# Nanobody mutants against a GIY-YIG domain-containing protein

Target, from unclassified Elusimicrobiota (possibly a single domain of the protein): MFFVYVLYNDETGKFYIGSCEDLGRRLVEHQKKRPGYKLIYKETRRTRSEAFTREMFFKTGNGRRVLKSLLASAQI

Starting nanobody, numbered sequentially along the chain: QVQLQESGGGLVQAGGSLRLSCAVSGITVSLLDMYWYRQAPGKQRELVAIILNNGSTGYADSAKGRFTISRDNTKNTVYLQMDNLKPEDTAVYYCNAQRPIRSYWGQGTQVTVSS

Co-folded model of the target and the binder:
């Protein structure tokens, strides 16, 4: 099982988008490198290729609109 | 309203064990990504362990092989089992919940490990 995930820094307004196999371990690494970023979204895919494709989608303009919609829904 | 309450801290000799609990109210614990942090006097708060809502876990290097994070959905509680404790594990331990942007913290529980 592979993760696609999004981190957000509410002080800078910046996103980080990634994919990985072991998200728990990856988040520990991110906390060390990017202490201001919090996990705000995650989803799974069956294959690494599908996760990477989904990661690339979120890095597009259309993907960014989807992320903003997800943030608004989560805040409600 | 989401509230977190830690318990289970105390004084223990080096090599000993403690189990910390984080009781969650106001939301079903399985919907949350849950974290344990610790803060020793004069130091920055540091991440210890993670349990994501789907059950995936992660551990800081200082905790690997000694600490285990777990969740009991029937008790709406997250645990940190700490084995082979060392004096350097002495700190206030906090549980933290993330609900996308919103962050919730408990009050902390003191762990003191004597040599």
């Amino acid at each position: 099982m592979f993760f696609v995930y999004v981190l957000y820094n509410d002080e800078t307004g910046k996103f980080y988008i990634g994919s990985c196999e072991d998200l728990g371990r990856r988040l520990v690494e991110h906390q060390k490198k990017r202490p201001g970023y919090k996990l705000i979204y995650k989803e799974t895919r069956r294959t690494r290729s599908e996760a990477f494709t989904r990661e690339m989608f979120f890095k597009t303009g259309n993907g960014r609109r989807v992320l903003k919609s997800l943030l608004a829904s989560a805040q409600i | 309203q989401v509230q977190l309450q830690e318990s289970g801290g105390g004084l223990v000799q080096a090599g000993g064990s403690l189990r910390l609990s984080c009781a969650v109210s106001g939301i079903t614990v399985s919907l949350l990504d849950m974290y344990w942090y610790r803060q020793a006097p004069g130091k920055q708060r540091e991440l210890v362990a993670i349990i994501l809502n789907n059950g995936s876990t992660g551990y800081a290097d200082s905790a690997k092989g000694r600490f285990t994070i777990s969740r009991d959905n029937t008790k709406n509680t997250v645990y940190l089992q700490m084995d082979n404790l060392k004096p350097e594990d002495t700190a206030v331990y906090y549980c933290n919940a993330q609900r996308p942007i919103r962050s919730y913290w408990g009050q902390g529980t003191q762990v003191t490990v004597s040599s």

All structures and binding outcomes here were predicted by computation, and none were measured.

## Tyrosine 35 to glycine

In the starting design, Tyr35 of CDR1 only grazed the target's Leu27 and Leu39. Replacing it with glycine counted as a downgrade to predicted binding. The mutant could not be placed confidently on the target, so the ring may have mattered more than its light contacts suggested.

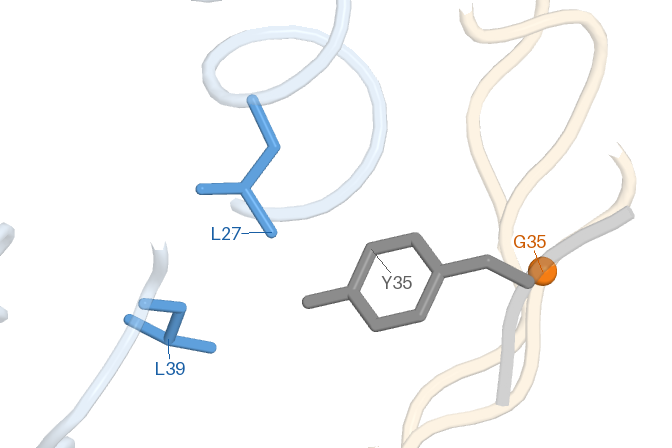
Tyrosine 35 to glycine near Leu27 and Leu39, with the old side chain gray, the new one orange and target residues blue. In every panel, a dashed line is a polar contact in that particular model; the text goes by what most predictions agree on, which may be fewer bonds.

## Aspartate 33 to tryptophan

Asp33 in CDR1 formed a salt bridge with the target's Lys42. Tryptophan appeared highly detrimental to predicted binding. No reliable pose emerged, plausibly because a bulky, neutral ring could not pair with the lysine's charge.

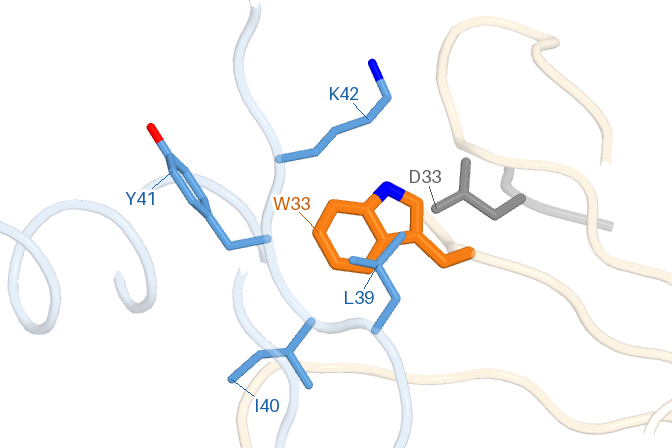
Aspartate 33 to tryptophan, with target residues Leu39, Ile40, Tyr41 and Lys42.

## Isoleucine 101 to tyrosine

Ile101 in CDR3 rested against the target's Leu71 and Gln75. Relative to the working design, tyrosine strengthened the modelled association and was kept. Tyr101 retained the Leu71 contact, while the binder's Gln98 gained one with target Lys38 and its Asn54 left target Phe3. The broad ring probably covered this hydrophobic surface better.

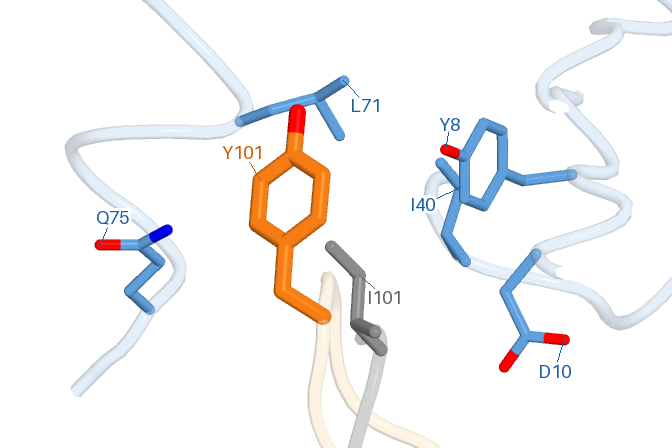
Isoleucine 101 to tyrosine, with target residues Tyr8, Ile40, Leu71 and Gln75.

## Tyrosine 101 to valine

The new Tyr101 lay against the target's Leu71. Valine seemed to leave the predicted affinity lower, and tyrosine stayed. Val101 touched target Tyr8 instead, suggesting that a short, branched side chain could not span the same surface.

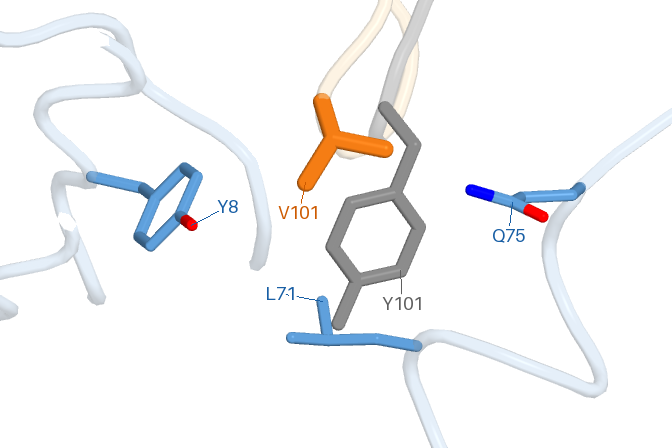
Tyrosine 101 to valine, with target residues Tyr8, Leu71 and Gln75.

## Asparagine 53 to glutamine

Asn53 in CDR2 hydrogen-bonded to the target's Lys42. Compared with the working design, the glutamine mutant showed essentially no change in computed affinity and was not adopted. Gln53 made the same bond, so either amide length apparently served.

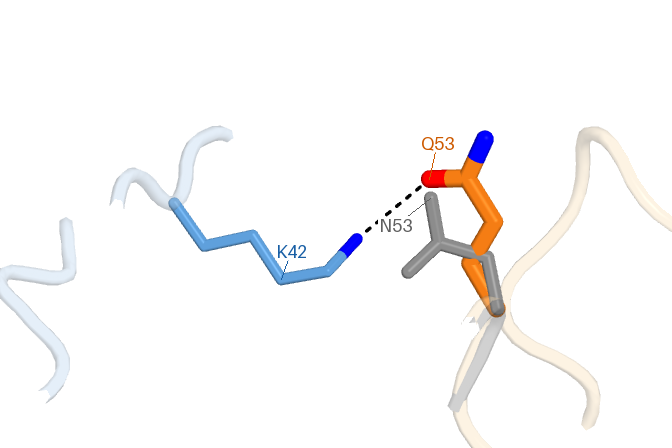
Asparagine 53 to glutamine beside the target's Lys42.

## Leucine 52 to glutamine

Leu52 in CDR2 packed against the target's Leu23. The glutamine mutant was predicted to bind far less tightly than the working design. Its position on the target became uncertain, probably because a polar amide suited this greasy patch poorly.

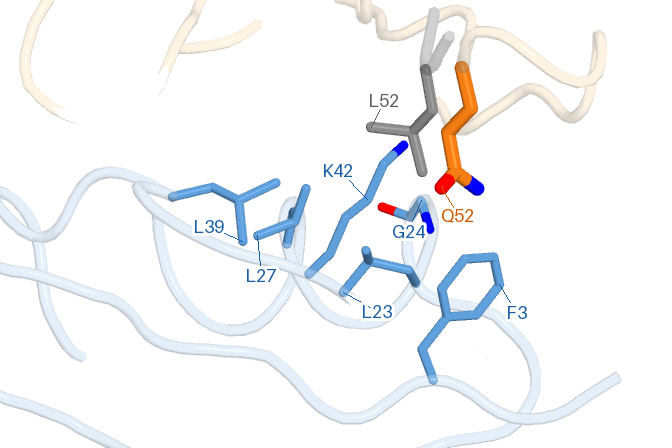
Leucine 52 to glutamine, with target residues including Leu23, Leu27 and Leu39.

## Glutamine 98 to isoleucine

Gln98 in CDR3 lay along the target's Lys38. Isoleucine amounted to a downgrade in expected binding. Ile98 still touched Lys38, so the contacts did not explain the loss, though a flexible polar side chain may be the better neighbor for lysine.

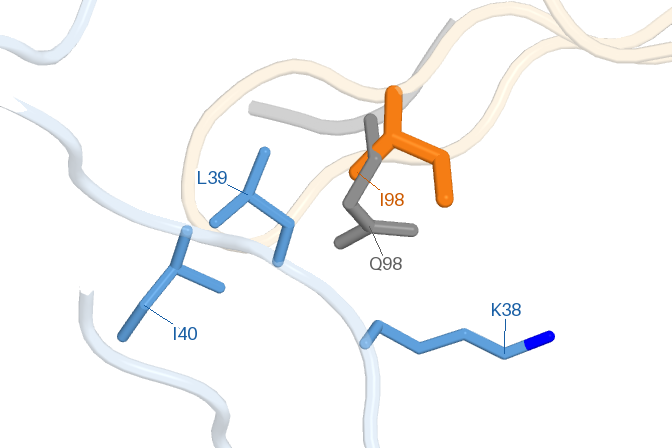
Glutamine 98 to isoleucine, with target residues Lys38, Leu39 and Ile40.

## Tyrosine 35 to valine

The binder's Tyr35 still brushed the target's Leu27 and Leu39. Valine appeared severely detrimental to modelled binding. As with glycine, no dependable pose was found. A small hydrophobic group was evidently no substitute for the ring, which may have supported neighboring binder residues.

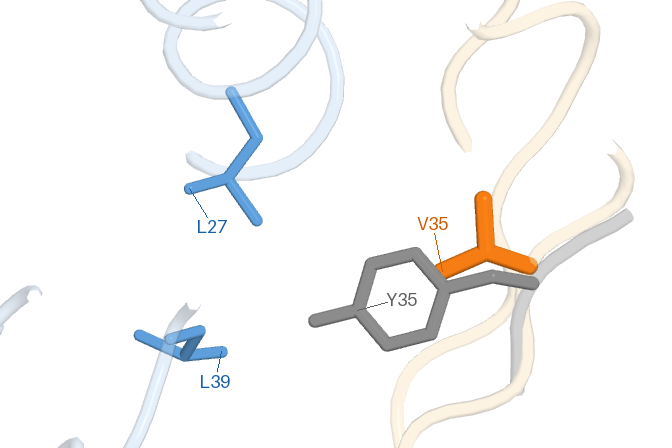
Tyrosine 35 to valine, with target residues Leu27 and Leu39.

## Glycine 58 to arginine

Gly58 in CDR2 made glancing contact with Gly24, Arg25 and Val28 on a target helix. Relative to the working design, arginine greatly weakened the predicted association. Yet Arg58 formed a salt bridge with target Asp22 and packed against Gly24 and Arg25, while the binder's Tyr101 gained target Tyr8 and Phe15. These contacts did not account for the loss, but a long side chain may have hindered close approach to the helix.

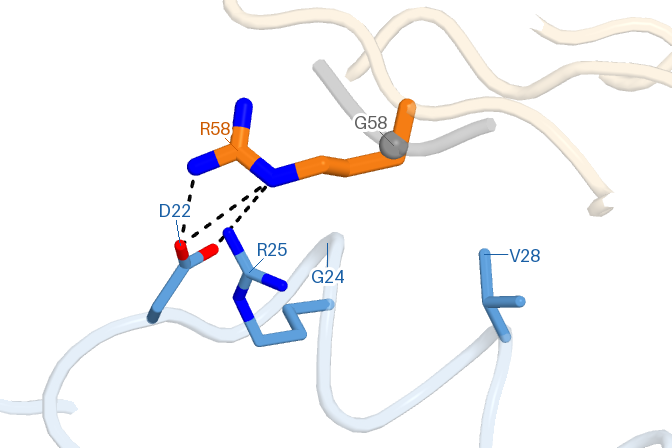
Glycine 58 to arginine, with target residues Asp22, Gly24, Arg25 and Val28.

## Serine 56 to proline

Ser56 in CDR2 had no consistent contact with the target. Proline seemed to leave the computed affinity higher and joined Tyr101 in the working design. Pro56 packed against target Phe3, and the binder's Leu52 picked up target Lys42. The proline ring likely offered a compact nonpolar surface and may also have steadied the loop.

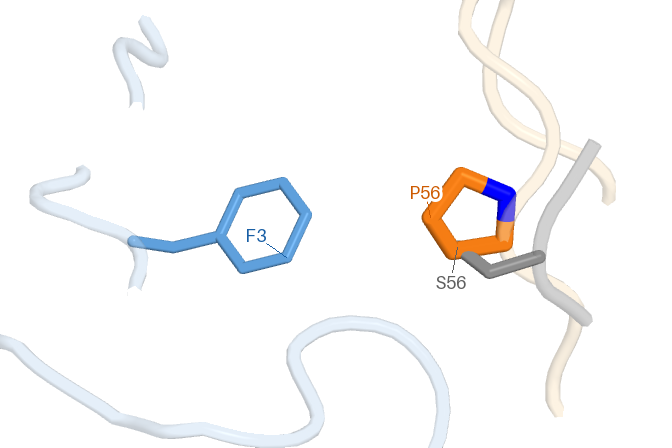
Serine 56 to proline beside the target's Phe3.

## Aspartate 33 to leucine

The binder's Asp33 remained paired with the target's Lys42. In comparison to the working design, the leucine mutant showed a large loss of predicted affinity. It had no trustworthy pose. Leucine is much nearer aspartate in size than tryptophan is, which pointed to lost charge and polarity more than to bulk.

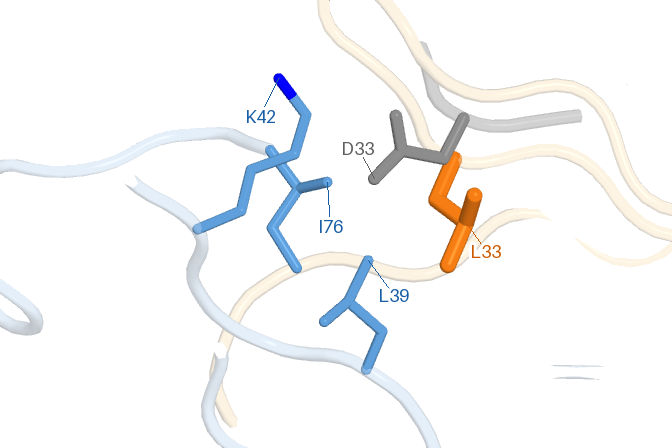
Aspartate 33 to leucine, with target residues Leu39, Lys42 and Ile76.

## Glycine 58 to methionine

The binder's Gly58 skimmed the target's Gly24, Arg25 and Val28. The complex with the methionine mutant was modelled as much less tight than that of the working design. No clear binding arrangement emerged. Methionine is neutral, so crowding seemed a likelier common cause than arginine's charge.

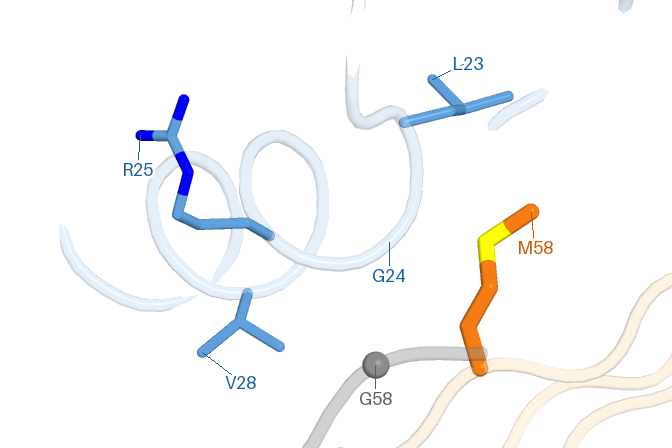
Glycine 58 to methionine, with target residues Leu23, Gly24, Arg25 and Val28.

## Tyrosine 101 to phenylalanine

By now the binder's Tyr101 nestled among the target's Tyr8, Ile40, Leu71 and Gln75. Phenylalanine was a roughly neutral replacement for predicted binding, and tyrosine was retained. Phe101 touched the same residues, implying that the ring mattered and the hydroxyl added little.

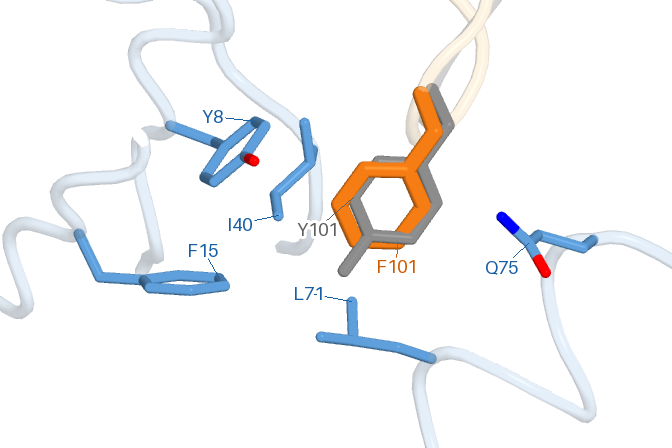
Tyrosine 101 to phenylalanine, with target residues Tyr8, Phe15, Ile40, Leu71 and Gln75.

## Glycine 58 to tyrosine

The binder's Gly58 again sat lightly against the target's Gly24, Arg25 and Val28. Tyrosine appeared strongly detrimental to computed binding. The pose was unresolved. Charged, aliphatic and aromatic replacements had now fared alike, consistent with too little room for a large side chain.

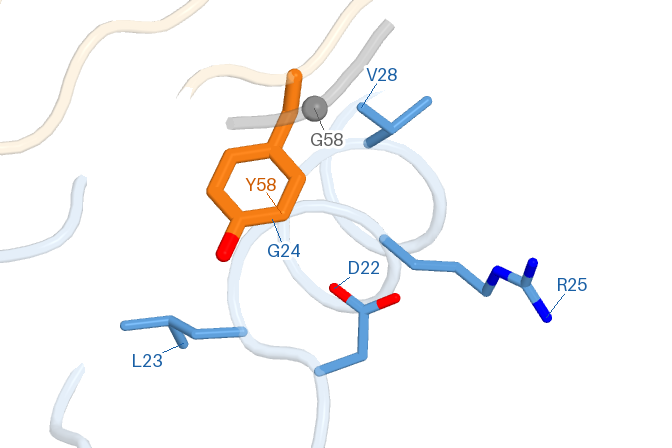
Glycine 58 to tyrosine, with target residues Asp22, Gly24, Arg25 and Val28.

## Proline 56 to tyrosine

The binder's Pro56 leaned on the target's Phe3. Relative to the working design, tyrosine weakened the modelled association, so proline stayed. Tyr56 kept Phe3, added target Leu23, and hydrogen-bonded to target Asp22 and the backbone of Leu23 and Gly24.

Elsewhere, the binder's Arg45 and Leu47 made backbone hydrogen bonds to target Gln31, and Leu47 shifted its packing from Gln31 to target Leu27. The binder's Leu52 lost target Leu23, and its Asp61 lost a salt bridge with target Lys32. The larger ring seemed to have shifted the binder at the expense of existing contacts.

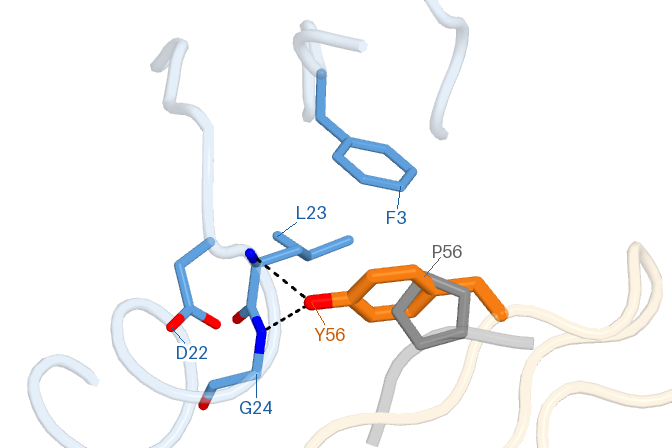
Proline 56 to tyrosine, with target residues Phe3, Asp22, Leu23 and Gly24.

## Isoleucine 50 to valine

Ile50 in CDR2 packed against the target's Leu27 and Val28. Valine seemed to leave the expected affinity about where it was and was not carried forward. Val50 touched target Gly24 instead, so this helix face apparently accepted either branched hydrophobic residue.

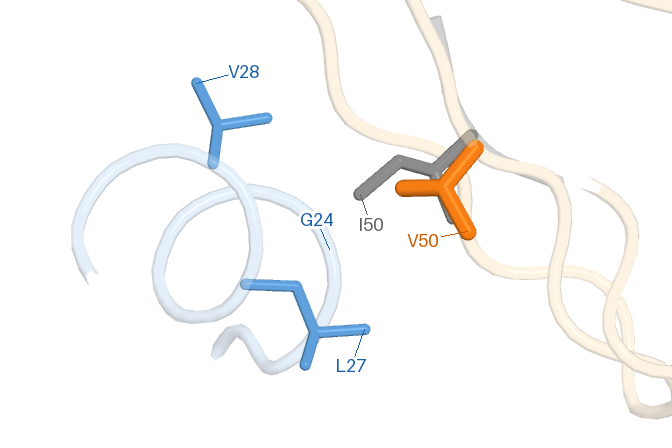
Isoleucine 50 to valine, with target residues Gly24, Leu27 and Val28.

## Proline 100 to glycine

Pro100 in CDR3 sat against the target's Ile40. Compared with the working design, the glycine mutant showed a gain in predicted affinity and took its place. Gly100 only grazed target Leu39, Ile40 and Gln75, but the binder's Tyr101 gained target Phe15. A freer backbone may have let that neighboring ring settle better.

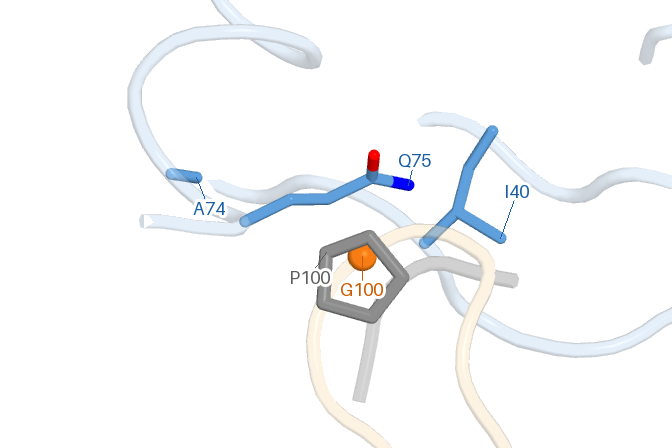
Proline 100 to glycine, with target residues Ile40, Ala74 and Gln75.

## Aspartate 33 to glutamine

The binder's Asp33 still held its salt bridge with the target's Lys42. The glutamine mutant was predicted to bind less tightly than the working design, and aspartate stayed. Gln33 packed against target Leu39, while the binder's Asn54 hydrogen-bonded to Lys42 and its Ile50 gained target Val28. The loss was milder than with tryptophan or leucine, suggesting that a polar residue was easier to accommodate but could not replace the charge.

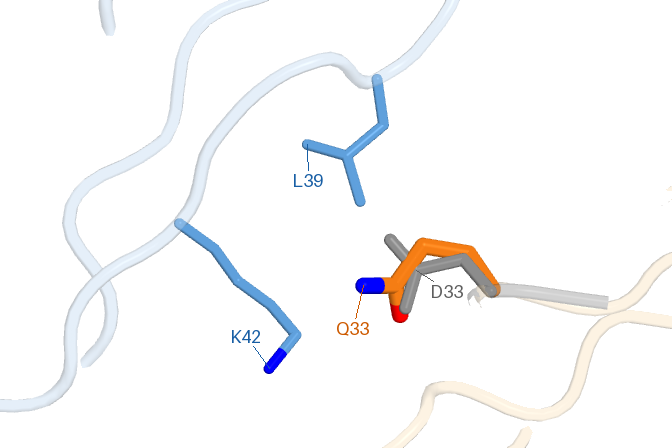
Aspartate 33 to glutamine, with target residues Leu39 and Lys42.

## The final design

The best design carried serine 56 to proline, proline 100 to glycine and isoleucine 101 to tyrosine. It was predicted to bind far better than the starting nanobody, with a confidently modelled interface.

Final sequence: QVQLQESGGGLVQAGGSLRLSCAVSGITVSLLDMYWYRQAPGKQRELVAIILNNGPTGYADSAKGRFTISRDNTKNTVYLQMDNLKPEDTAVYYCNAQRGYRSYWGQGTQVTVSS

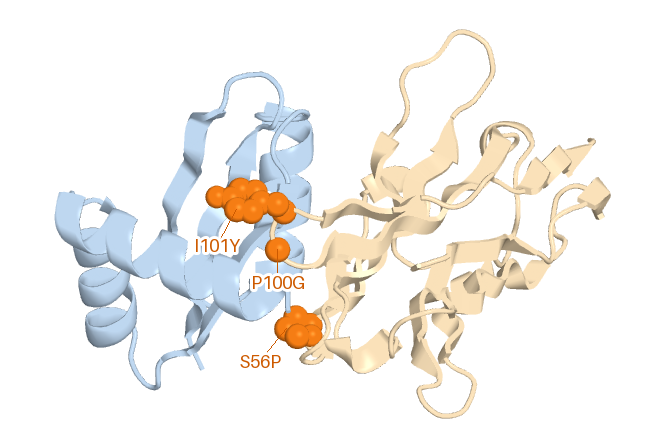
The final complex, with the target pale blue, the binder pale orange and side chains that differ from the start as orange spheres.

## What this target wants from a binder

The predictions favored a negative charge at binder position 33 to pair with target Lys42, and an amide at 53 to hydrogen-bond with it. They favored hydrophobic Leu52 against target Leu23, Leu27 and Leu39, with isoleucine or valine at 50 and compact Pro56 against target Phe3. In CDR3, they preferred an aromatic ring at 101 for target Tyr8, Phe15, Ile40 and Leu71, flexible Gly100 beside it, and Gln98 along target Lys38.

The final model also placed the binder's Leu47 against target Val28 and Gln31, paired its Asp61 with target Lys32, and hydrogen-bonded its Arg99 to the backbone of target Ala74. These binder positions were never varied.

The predictions argued against neutralizing Asp33, making position 52 polar, shrinking Tyr35 or Tyr101, and putting large side chains at 56 or 58. Tyr35 and Gly58 were worth keeping despite their faint contacts, and added contacts alone did not guarantee better predicted binding.